# Redesigning a two-helix grip on an SF4 helicase domain

Tyr66 is the residue to look at first. It sits on a strand of the target, between Phe64 and Arg68, and offers a broad aromatic face beside charged neighbours. Next to it runs a helix with a greasy stripe of Leu44, Met47 and Ala48, edged by Arg45. Beyond that lie the acidic residues Asp51, Glu56 and Glu58, with Leu61 and Lys62 close by. A binder here has to satisfy oily and charged surface side by side.

The target is the SF4 helicase domain-containing protein from Clavispora lusitaniae, possibly one domain of it. Everything below, complexes and verdicts alike, was computed from modelled structures; nothing was measured at the bench.

Target sequence: MLLHLSPADGIIPCLLEVFAIIQADYTSGERIVYFNNTTSGALLRAMAESDRAWVEDEKVLKSFEYERVSDLFELAEKLRQGADLVIIERLDRIARESGPESYNRQNEAVAEIMNLLPDDAVFIDDWAYLEEYYSFDE

The binder is a 71-residue minibinder. Its helix 1 and helix 2 hold most of the interface, joined by a short loop at residues 18 to 21. Each variant was built on the template, meaning the best design so far.

Starting design: MEELIKTLKIILNMLKNMKLGPSAYDIFYNFYQEKMEEFEEAEEEDEEEKEEAEELLKEIAEELEKLKNAN

Predicted complex (target, then binder):
Amino acid sequence: MLLHLSPADGIIPCLLEVFAIIQADYTSGERIVYFNNTTSGALLRAMAESDRAWVEDEKVLKSFEYERVSDLFELAEKLRQGADLVIIERLDRIARESGPESYNRQNEAVAEIMNLLPDDAVFIDDWAYLEEYYSFDE
Amino acid sequence: MEELIKTLKIILNMLKNMKLGPSAYDIFYNFYQEKMEEFEEAEEEDEEEKEEAEELLKEIAEELEKLKNAN
Repeated sequence: MLLHLSPADGIIPCLLEVFAIIQADYTSGERIVYFNNTTSGALLRAMAESDRAWVEDEKVLKSFEYERVSDLFELAEKLRQGADLVIIERLDRIARESGPESYNRQNEAVAEIMNLLPDDAVFIDDWAYLEEYYSFDE
Repeated sequence: MEELIKTLKIILNMLKNMKLGPSAYDIFYNFYQEKMEEFEEAEEEDEEEKEEAEELLKEIAEELEKLKNAN
């Protein structure tokens, strides 16, 4: 399952869909990793307000990791550690921070990230680049 | 005040149980600051709820210091 969710109507609906996936299939201590590059509390607010049982389940929380990453290369290094579910918020923002040599290296870095993903991954962004170069499930 | 206390309990549980490193400090600190401001602006007559919220905020601040200093 590889999903591309648009936050055009706000990030909260995207997060609620991710939370439903976690509640359905990821409540047995599977490793979940959420990546972004922001200081916004939207993820935490959504978790606190979601009424999902997993958010208060210590077994699930102990396997839930949040990582703030600065660029595509750091993201790739973290993905090599492995996970069962990966959520990446605003890959376009992470890509923007990768520096001035980034266009040709951006394509290679994104390709590597896509190859490092587990079977289950979710992107939350409106980055047309992803839709042009990769196929997503419905 | 009851909704604030519920939220603070959830935040504290996240800080104690999630797998977090120093890179998570800023999103938790900013959320904590939002809730601190909400607490300070609240007009609450129930001293027990006010004391409960204050204690939770103190505990969250302590967990945030641990997170900031984690290696």

## N17S, S23D and E34R

In the starting template, Asn17 on helix 1 packed against the target's Glu58 and Leu61. Ser23, at the start of helix 2, hydrogen-bonded to the backbone of Arg68, and Glu34, further along that helix, formed a salt bridge with Arg45. This variant changed all three.

It is predicted to weaken binding severely, so the template stayed as it was. Ser17 kept Leu61 but lost Glu58. Asp23 gained a salt bridge with Arg68, while Arg34 was left facing the target's Arg45. That pairing of like charges is a likely contributor, though the three changes cannot be separated.

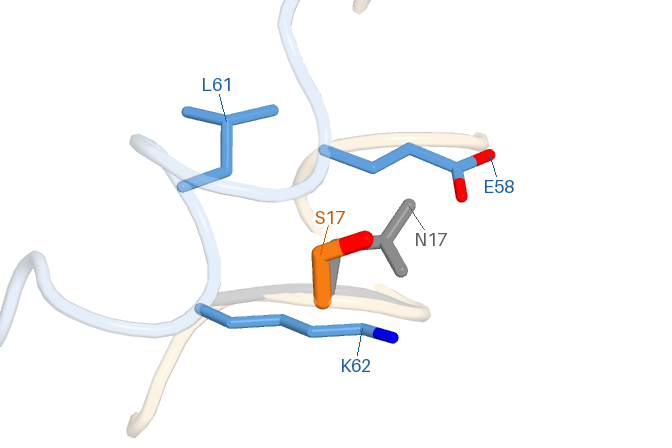
Close-up of N17S with the target's Glu58, Leu61 and Lys62; the old side chain is gray, the new one orange and the target's residues blue. Here and below, any dashes link polar atoms that lie close in one sampled model; the text goes by what most predictions agree on, which may be fewer bonds.

## I10V, N13L and N17Y

These three changes all fell on helix 1. Ile10 packed on the target's Ala48, Asn13 made only light contact around Val55, Glu56, Glu58 and Leu61, and Asn17 covered Glu58 and Leu61.

The variant is expected to help, and it became the new template, carrying Val10, Leu13 and Tyr17 forward. Val10 now touched Val55 and Glu56 as well as Ala48. Leu13 settled on Glu56, and Tyr17 added Lys62 to its earlier contacts. The larger side chain at 17 probably covers more of the target, but the gain belongs to the group.

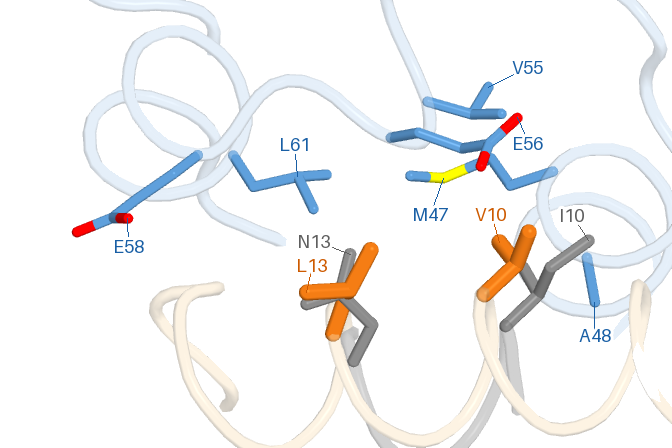
Close-up of I10V and N13L with the target's Met47, Ala48, Val55, Glu56, Glu58 and Leu61.

## L13V, A24N and F31W

The next variant trimmed Leu13, which lay on the target's Glu56, to valine. It also changed two helix 2 residues: Ala24, which packed on Tyr66, became asparagine, and Phe31, which packed on Arg45 and Ala48, became tryptophan.

Binding is predicted to be far weaker, and the changes were dropped. The modelled complex was too uncertain for any new contacts to be read at these positions, so the structure offers no explanation and no way to single out one change.

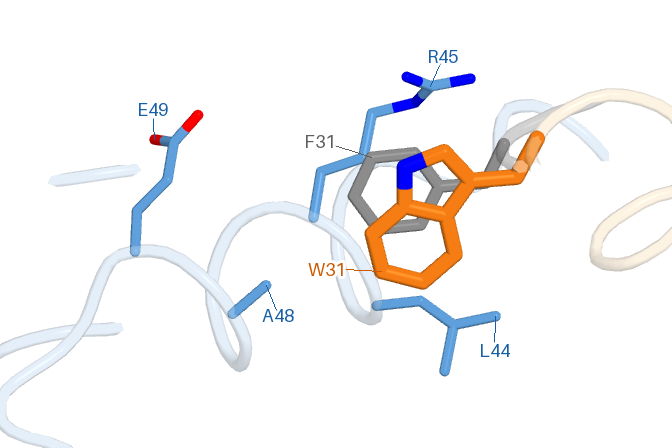
Close-up of F31W with the target's Leu44, Arg45, Ala48 and Glu49.

## L13E, F28Y and E34D

Here Leu13, on the target's Glu56, became glutamate. Phe28, which packed on Leu44 from helix 2, became tyrosine, and Glu34, paired with Arg45, became the shorter aspartate.

This too is predicted to hurt badly, and the template was kept. Tyr28 still packed on Leu44 and Asp34 still held its salt bridge with Arg45. Glu13, by contrast, made only slight contact with Glu56 and Leu61. Placing a negative charge near the target's own Glu56 is a plausible cost, though the other two changes may have contributed.

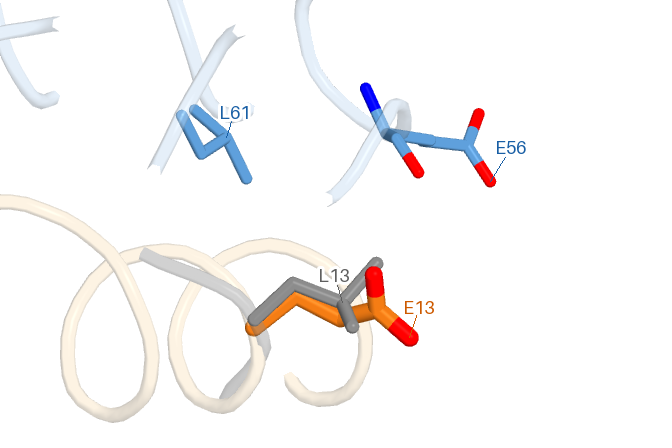
Close-up of L13E with the target's Glu56 and Leu61.

## T7A and K9R

Both positions lie early in helix 1. Thr7 brushed the target's Ala48, and Lys9 had no lasting contact with the target.

No real change in binding is expected, and the template was retained. Ala7 touched Ala48 as lightly as threonine had, and Arg9 still reached nothing steadily. Swapping one positive side chain for another, out of contact, would be expected to matter little.

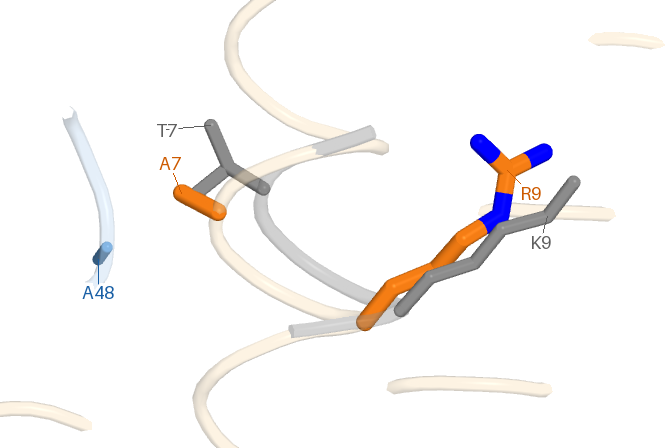
Close-up of T7A and K9R with the target's Ala48.

## I11F, L13F and E34L

Ile11 made slight contact with the target's Ala48, Leu13 packed on Glu56, and Glu34 held its salt bridge with Arg45. The variant put phenylalanine at the first two positions and leucine at the third.

It is predicted to weaken binding, and nothing was carried forward. Phe13 spread over Glu56, Asp57, Glu58 and Leu61, yet Phe11 lost its steady contact and Leu34 touched nothing. An uncharged leucine cannot pair with Arg45, which may explain part of the loss; the wider reach of Phe13 evidently did not make up for the whole.

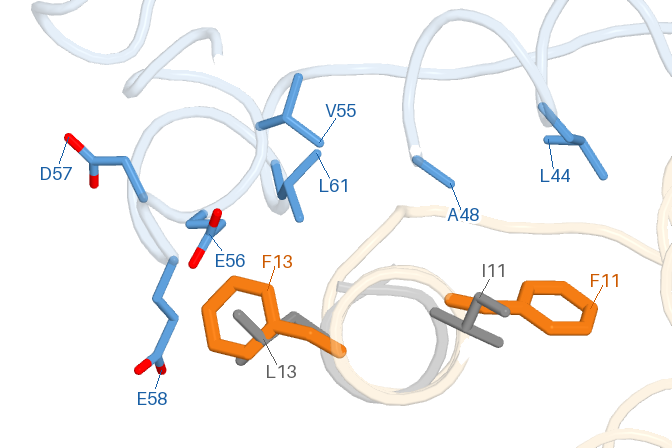
Close-up of L13F and I11F with the target's Leu44, Ala48, Val55, Glu56, Asp57, Glu58 and Leu61.

## G21Q, I27R and F28L

Gly21, in the loop, shared a backbone-to-backbone hydrogen bond with the target's Tyr66. On helix 2, Ile27 packed on Gly41, Leu44 and Tyr66, and Phe28 on Leu44. They became glutamine, arginine and leucine.

The combination is expected to hurt, so the template did not move. Gln21 shifted to Glu67. Arg27 hydrogen-bonded to the backbone of Thr39 and lay along Thr39, Ser40 and Gly41, while Leu28 stayed on Leu44. The neighbouring Lys19 also lost its backbone hydrogen bonds to Phe64 and Tyr66. A charged side chain may be a poor substitute for an oily one at 27, but the loop changed at the same time.

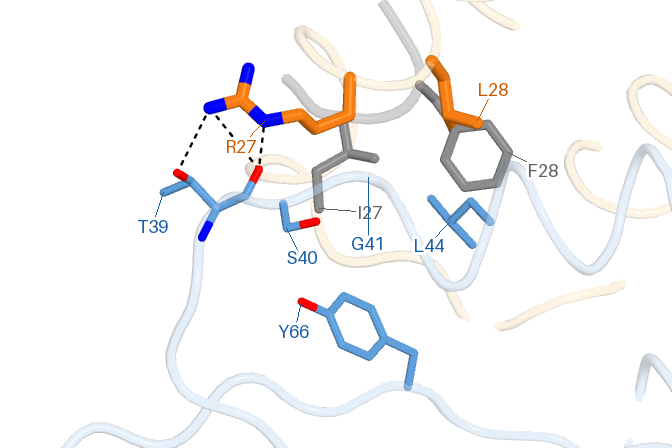
Close-up of I27R and F28L with the target's Thr39, Ser40, Gly41, Leu44 and Tyr66.

## I11M and A24E

Ile11 grazed the target's Ala48 from helix 1, and Ala24 packed on Tyr66 from helix 2. This variant made them methionine and glutamate.

Stronger binding is predicted, and both changes entered the template. Met11 touched Ala48 as slightly as before, whereas Glu24 reached Leu44 as well as Tyr66. The longer side chain at 24 probably helps by covering more surface. The contacts tell a mixed story, however, because Lys19 lost its hold on Phe64, Glu65 and Tyr66.

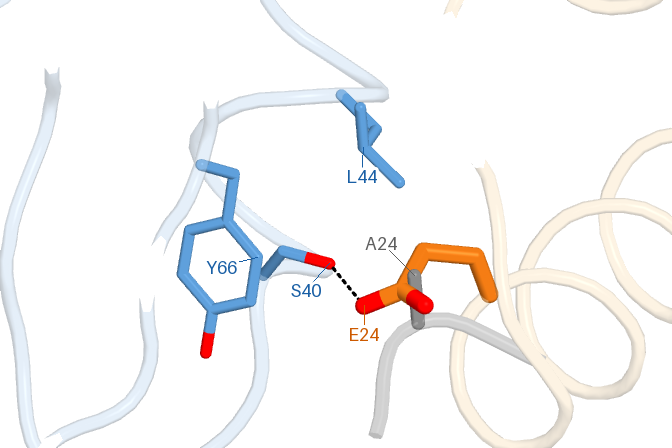
Close-up of A24E with the target's Ser40, Leu44 and Tyr66.

## L13Q, M18Q and E24L

Leu13 lay on the target's Glu56. Met18, in the loop, packed on Met47, Leu61 and Phe64, and the new Glu24 packed on Leu44 and Tyr66. The changes made the first two glutamine and the third leucine.

Binding is predicted to suffer heavily, and the template stood. Gln13 stayed on Glu56 and hydrogen-bonded to its backbone, but Gln18 kept only Phe64 and Leu24 only Tyr66. Polar glutamine is probably less at home than methionine against the oily residues around 18, although no single change can be blamed.

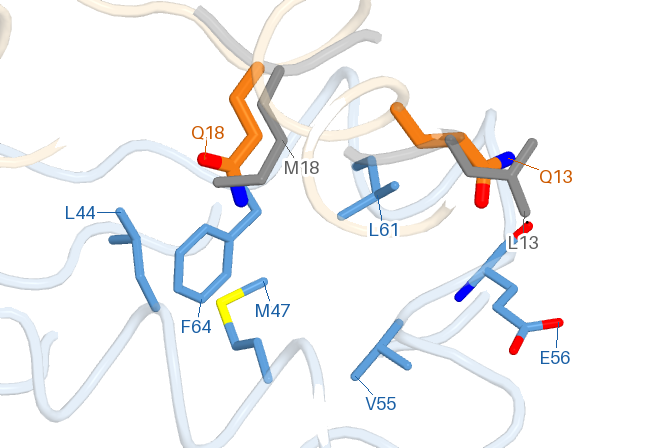
Close-up of M18Q and L13Q with the target's Leu44, Met47, Val55, Glu56, Leu61 and Phe64.

## V10F, Y17N and I27H

Val10 packed on the target's Ala48, Val55 and Glu56, Tyr17 on Glu58 and Lys62, and Ile27 on Gly41 and Leu44. The variant introduced phenylalanine, asparagine and histidine in their place.

A large loss of binding is predicted, and all three were discarded. The model did not place the partners reliably enough to show what the new side chains touched, so the cause remains open.

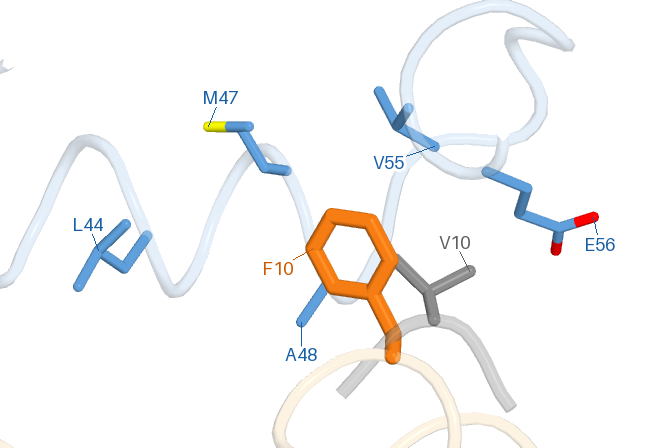
Close-up of V10F with the target's Leu44, Met47, Ala48, Val55 and Glu56.

## K6N and T7V

Near the start of helix 1, Lys6 packed on the target's Asp51 and formed a salt bridge with it, while Thr7 packed on Ala48. They became asparagine and valine.

This variant is expected to bind far more weakly, and the template was unchanged. Asn6 hydrogen-bonded to Arg52 instead, and Val7 had only a light touch on Ala48. Asparagine has no positive charge to offer the acidic Asp51, a likely part of the loss.

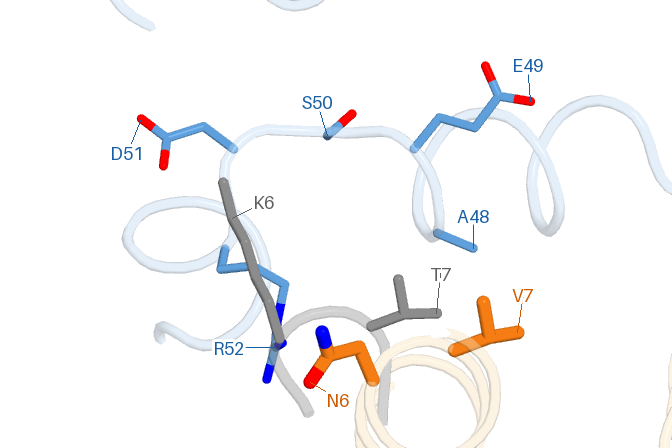
Close-up of K6N and T7V with the target's Ala48, Glu49, Ser50, Asp51 and Arg52.

## T7A, G21P and I27V

Thr7 packed on the target's Ala48, Gly21 had no steady contact in this template, and Ile27 packed on Gly41 and Leu44. The changes were to alanine, proline and valine.

The set is predicted to strengthen binding, and Ala7, Pro21 and Val27 joined the template. Ala7 still packed on Ala48, Pro21 now lay against Tyr66, and Val27 moved to Thr39. Lys19 also recovered its backbone hydrogen bond to Phe64. Proline brings a nonpolar side chain to Tyr66 where glycine had none, which may account for some of the gain.

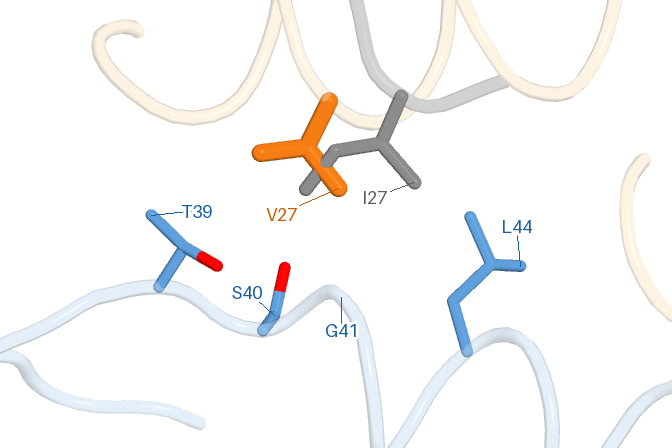
Close-up of I27V with the target's Thr39, Ser40, Gly41 and Leu44.

## K9R, M36K and K50I

Lys9 barely reached the target's Glu56, while Met36 on helix 2 and Lys50 on helix 3 had no steady target contact. They became arginine, lysine and isoleucine.

Predicted binding was essentially level, and the template was kept. Arg9 formed a salt bridge with Glu56; Lys36 and Ile50 remained out of contact. Since lysine was already positive, arginine added no new charge, which may be why the extra contact made little difference.

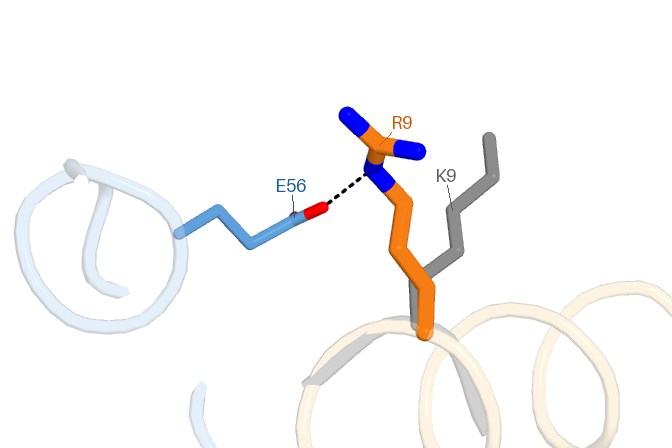
Close-up of K9R with the target's Glu56.

## Y29K and E44N

Neither Tyr29, on helix 2, nor Glu44, in a loop, had lasting contact with the target. One became lysine, the other asparagine.

The variant is expected neither to help nor to hurt, and it was not adopted. Both new side chains also stayed clear of the target, which fits the flat result.

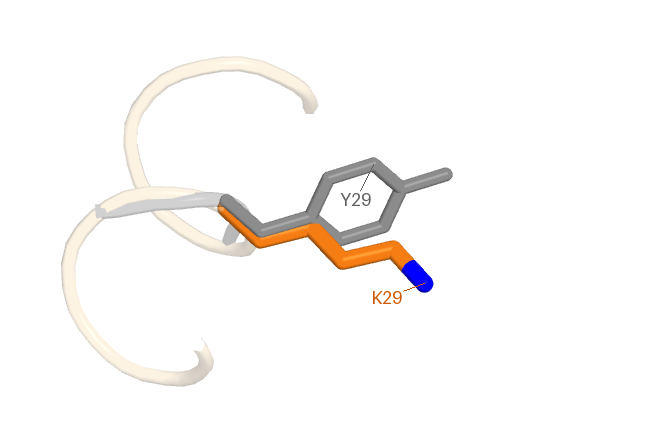
Close-up of Y29K, where no target residue is close enough to be drawn.

## P21N, F31Y and E34A

Pro21 packed on the target's Tyr66, Phe31 on Leu44, Arg45 and Ala48, and Glu34 held its salt bridge with Arg45. They were changed to asparagine, tyrosine and alanine.

Weaker binding is predicted, and the template held. Tyr31 kept all of its predecessor's contacts, but Asn21 and Ala34 had none that lasted. Lys19 lost its backbone hydrogen bonds to Phe64 and Tyr66 too. Losing the charge that answered Arg45 probably contributed, alongside the lost contact at 21.

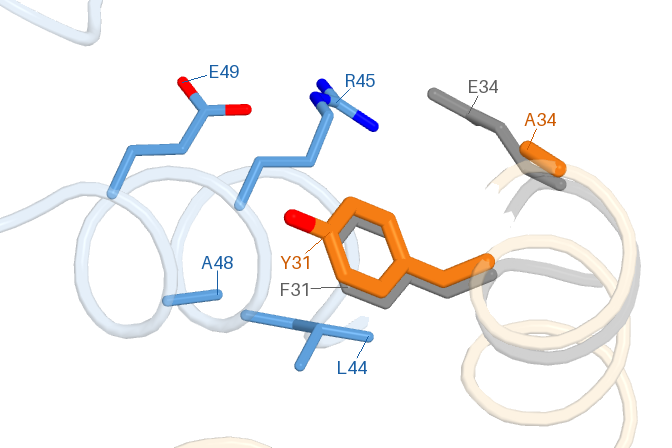
Close-up of F31Y and E34A with the target's Leu44, Arg45, Ala48 and Glu49.

## K9R and E51K

Lys9 again sat at the margin of the target's Glu56, and Glu51 on helix 3 was away from the interface. They became arginine and lysine.

Predicted binding was about the same, so neither was carried forward. Arg9 once more formed a salt bridge with Glu56, and Lys51 touched nothing. As before, one positive side chain had replaced another.

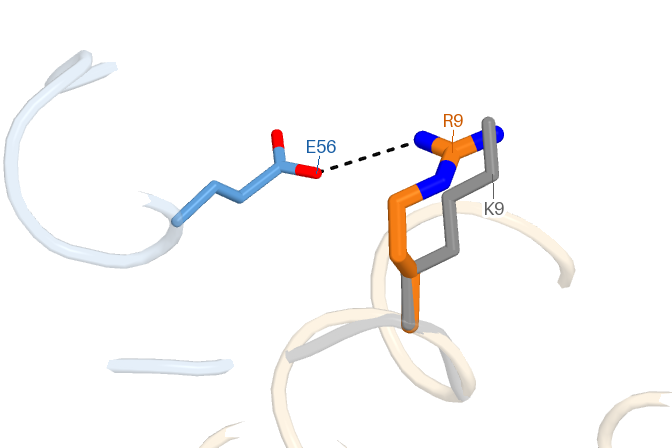
Close-up of K9R with the target's Glu56.

## The final design

The best design was therefore the template formed by T7A, G21P and I27V, which also carries I10V, I11M, N13L, N17Y and A24E. It is predicted to bind far more strongly than the starting design.

Final design: MEELIKALKVMLLMLKYMKLPPSEYDVFYNFYQEKMEEFEEAEEEDEEEKEEAEELLKEIAEELEKLKNAN

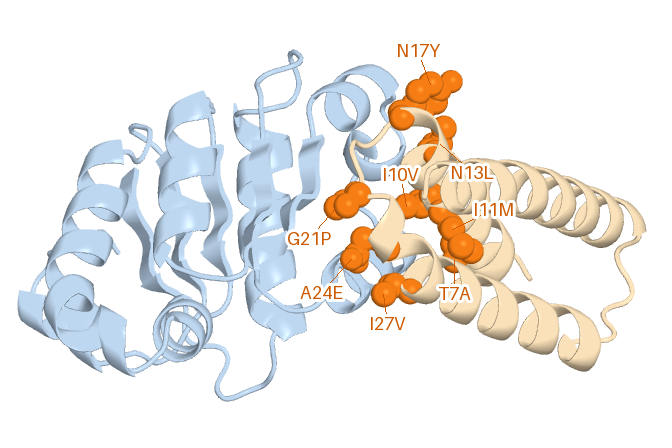
The whole final complex, with the target pale blue, the binder pale orange and the side chains that differ from the start shown as orange spheres.

## What this target wants from a binder

On helix 1, the predictions favor compact nonpolar side chains at 7 and 10 against the target's Ala48, leucine at 13 over Glu56, and tyrosine at 17 across Glu58, Leu61 and Lys62. Every replacement tried for Leu13 came in a losing group, so leucine is the safe choice, not a proven optimum. A positive charge at 6 suits the acidic side of the site: in the final model Lys6 pairs with Glu56.

In the loop, they favor methionine at 18 beside Met47 and Phe64, and proline at 21 against Tyr66. On helix 2, glutamate at 24 fits a mixed patch, where the final model shows it reaching Ser40, Tyr66 and Arg68. Valine at 27, phenylalanine at 28 and 31, and glutamate at 34 complete the surface, the last answering Arg45.

What to avoid is a positive charge at 34, an acid at 13, and polar or charged replacements at 18 and 27. Each of these warnings comes from changes made together, so each is a strong hint and no more. Position 9 tolerated arginine without clear benefit, and changes away from the interface, such as those at 29 and 44, made little predicted difference.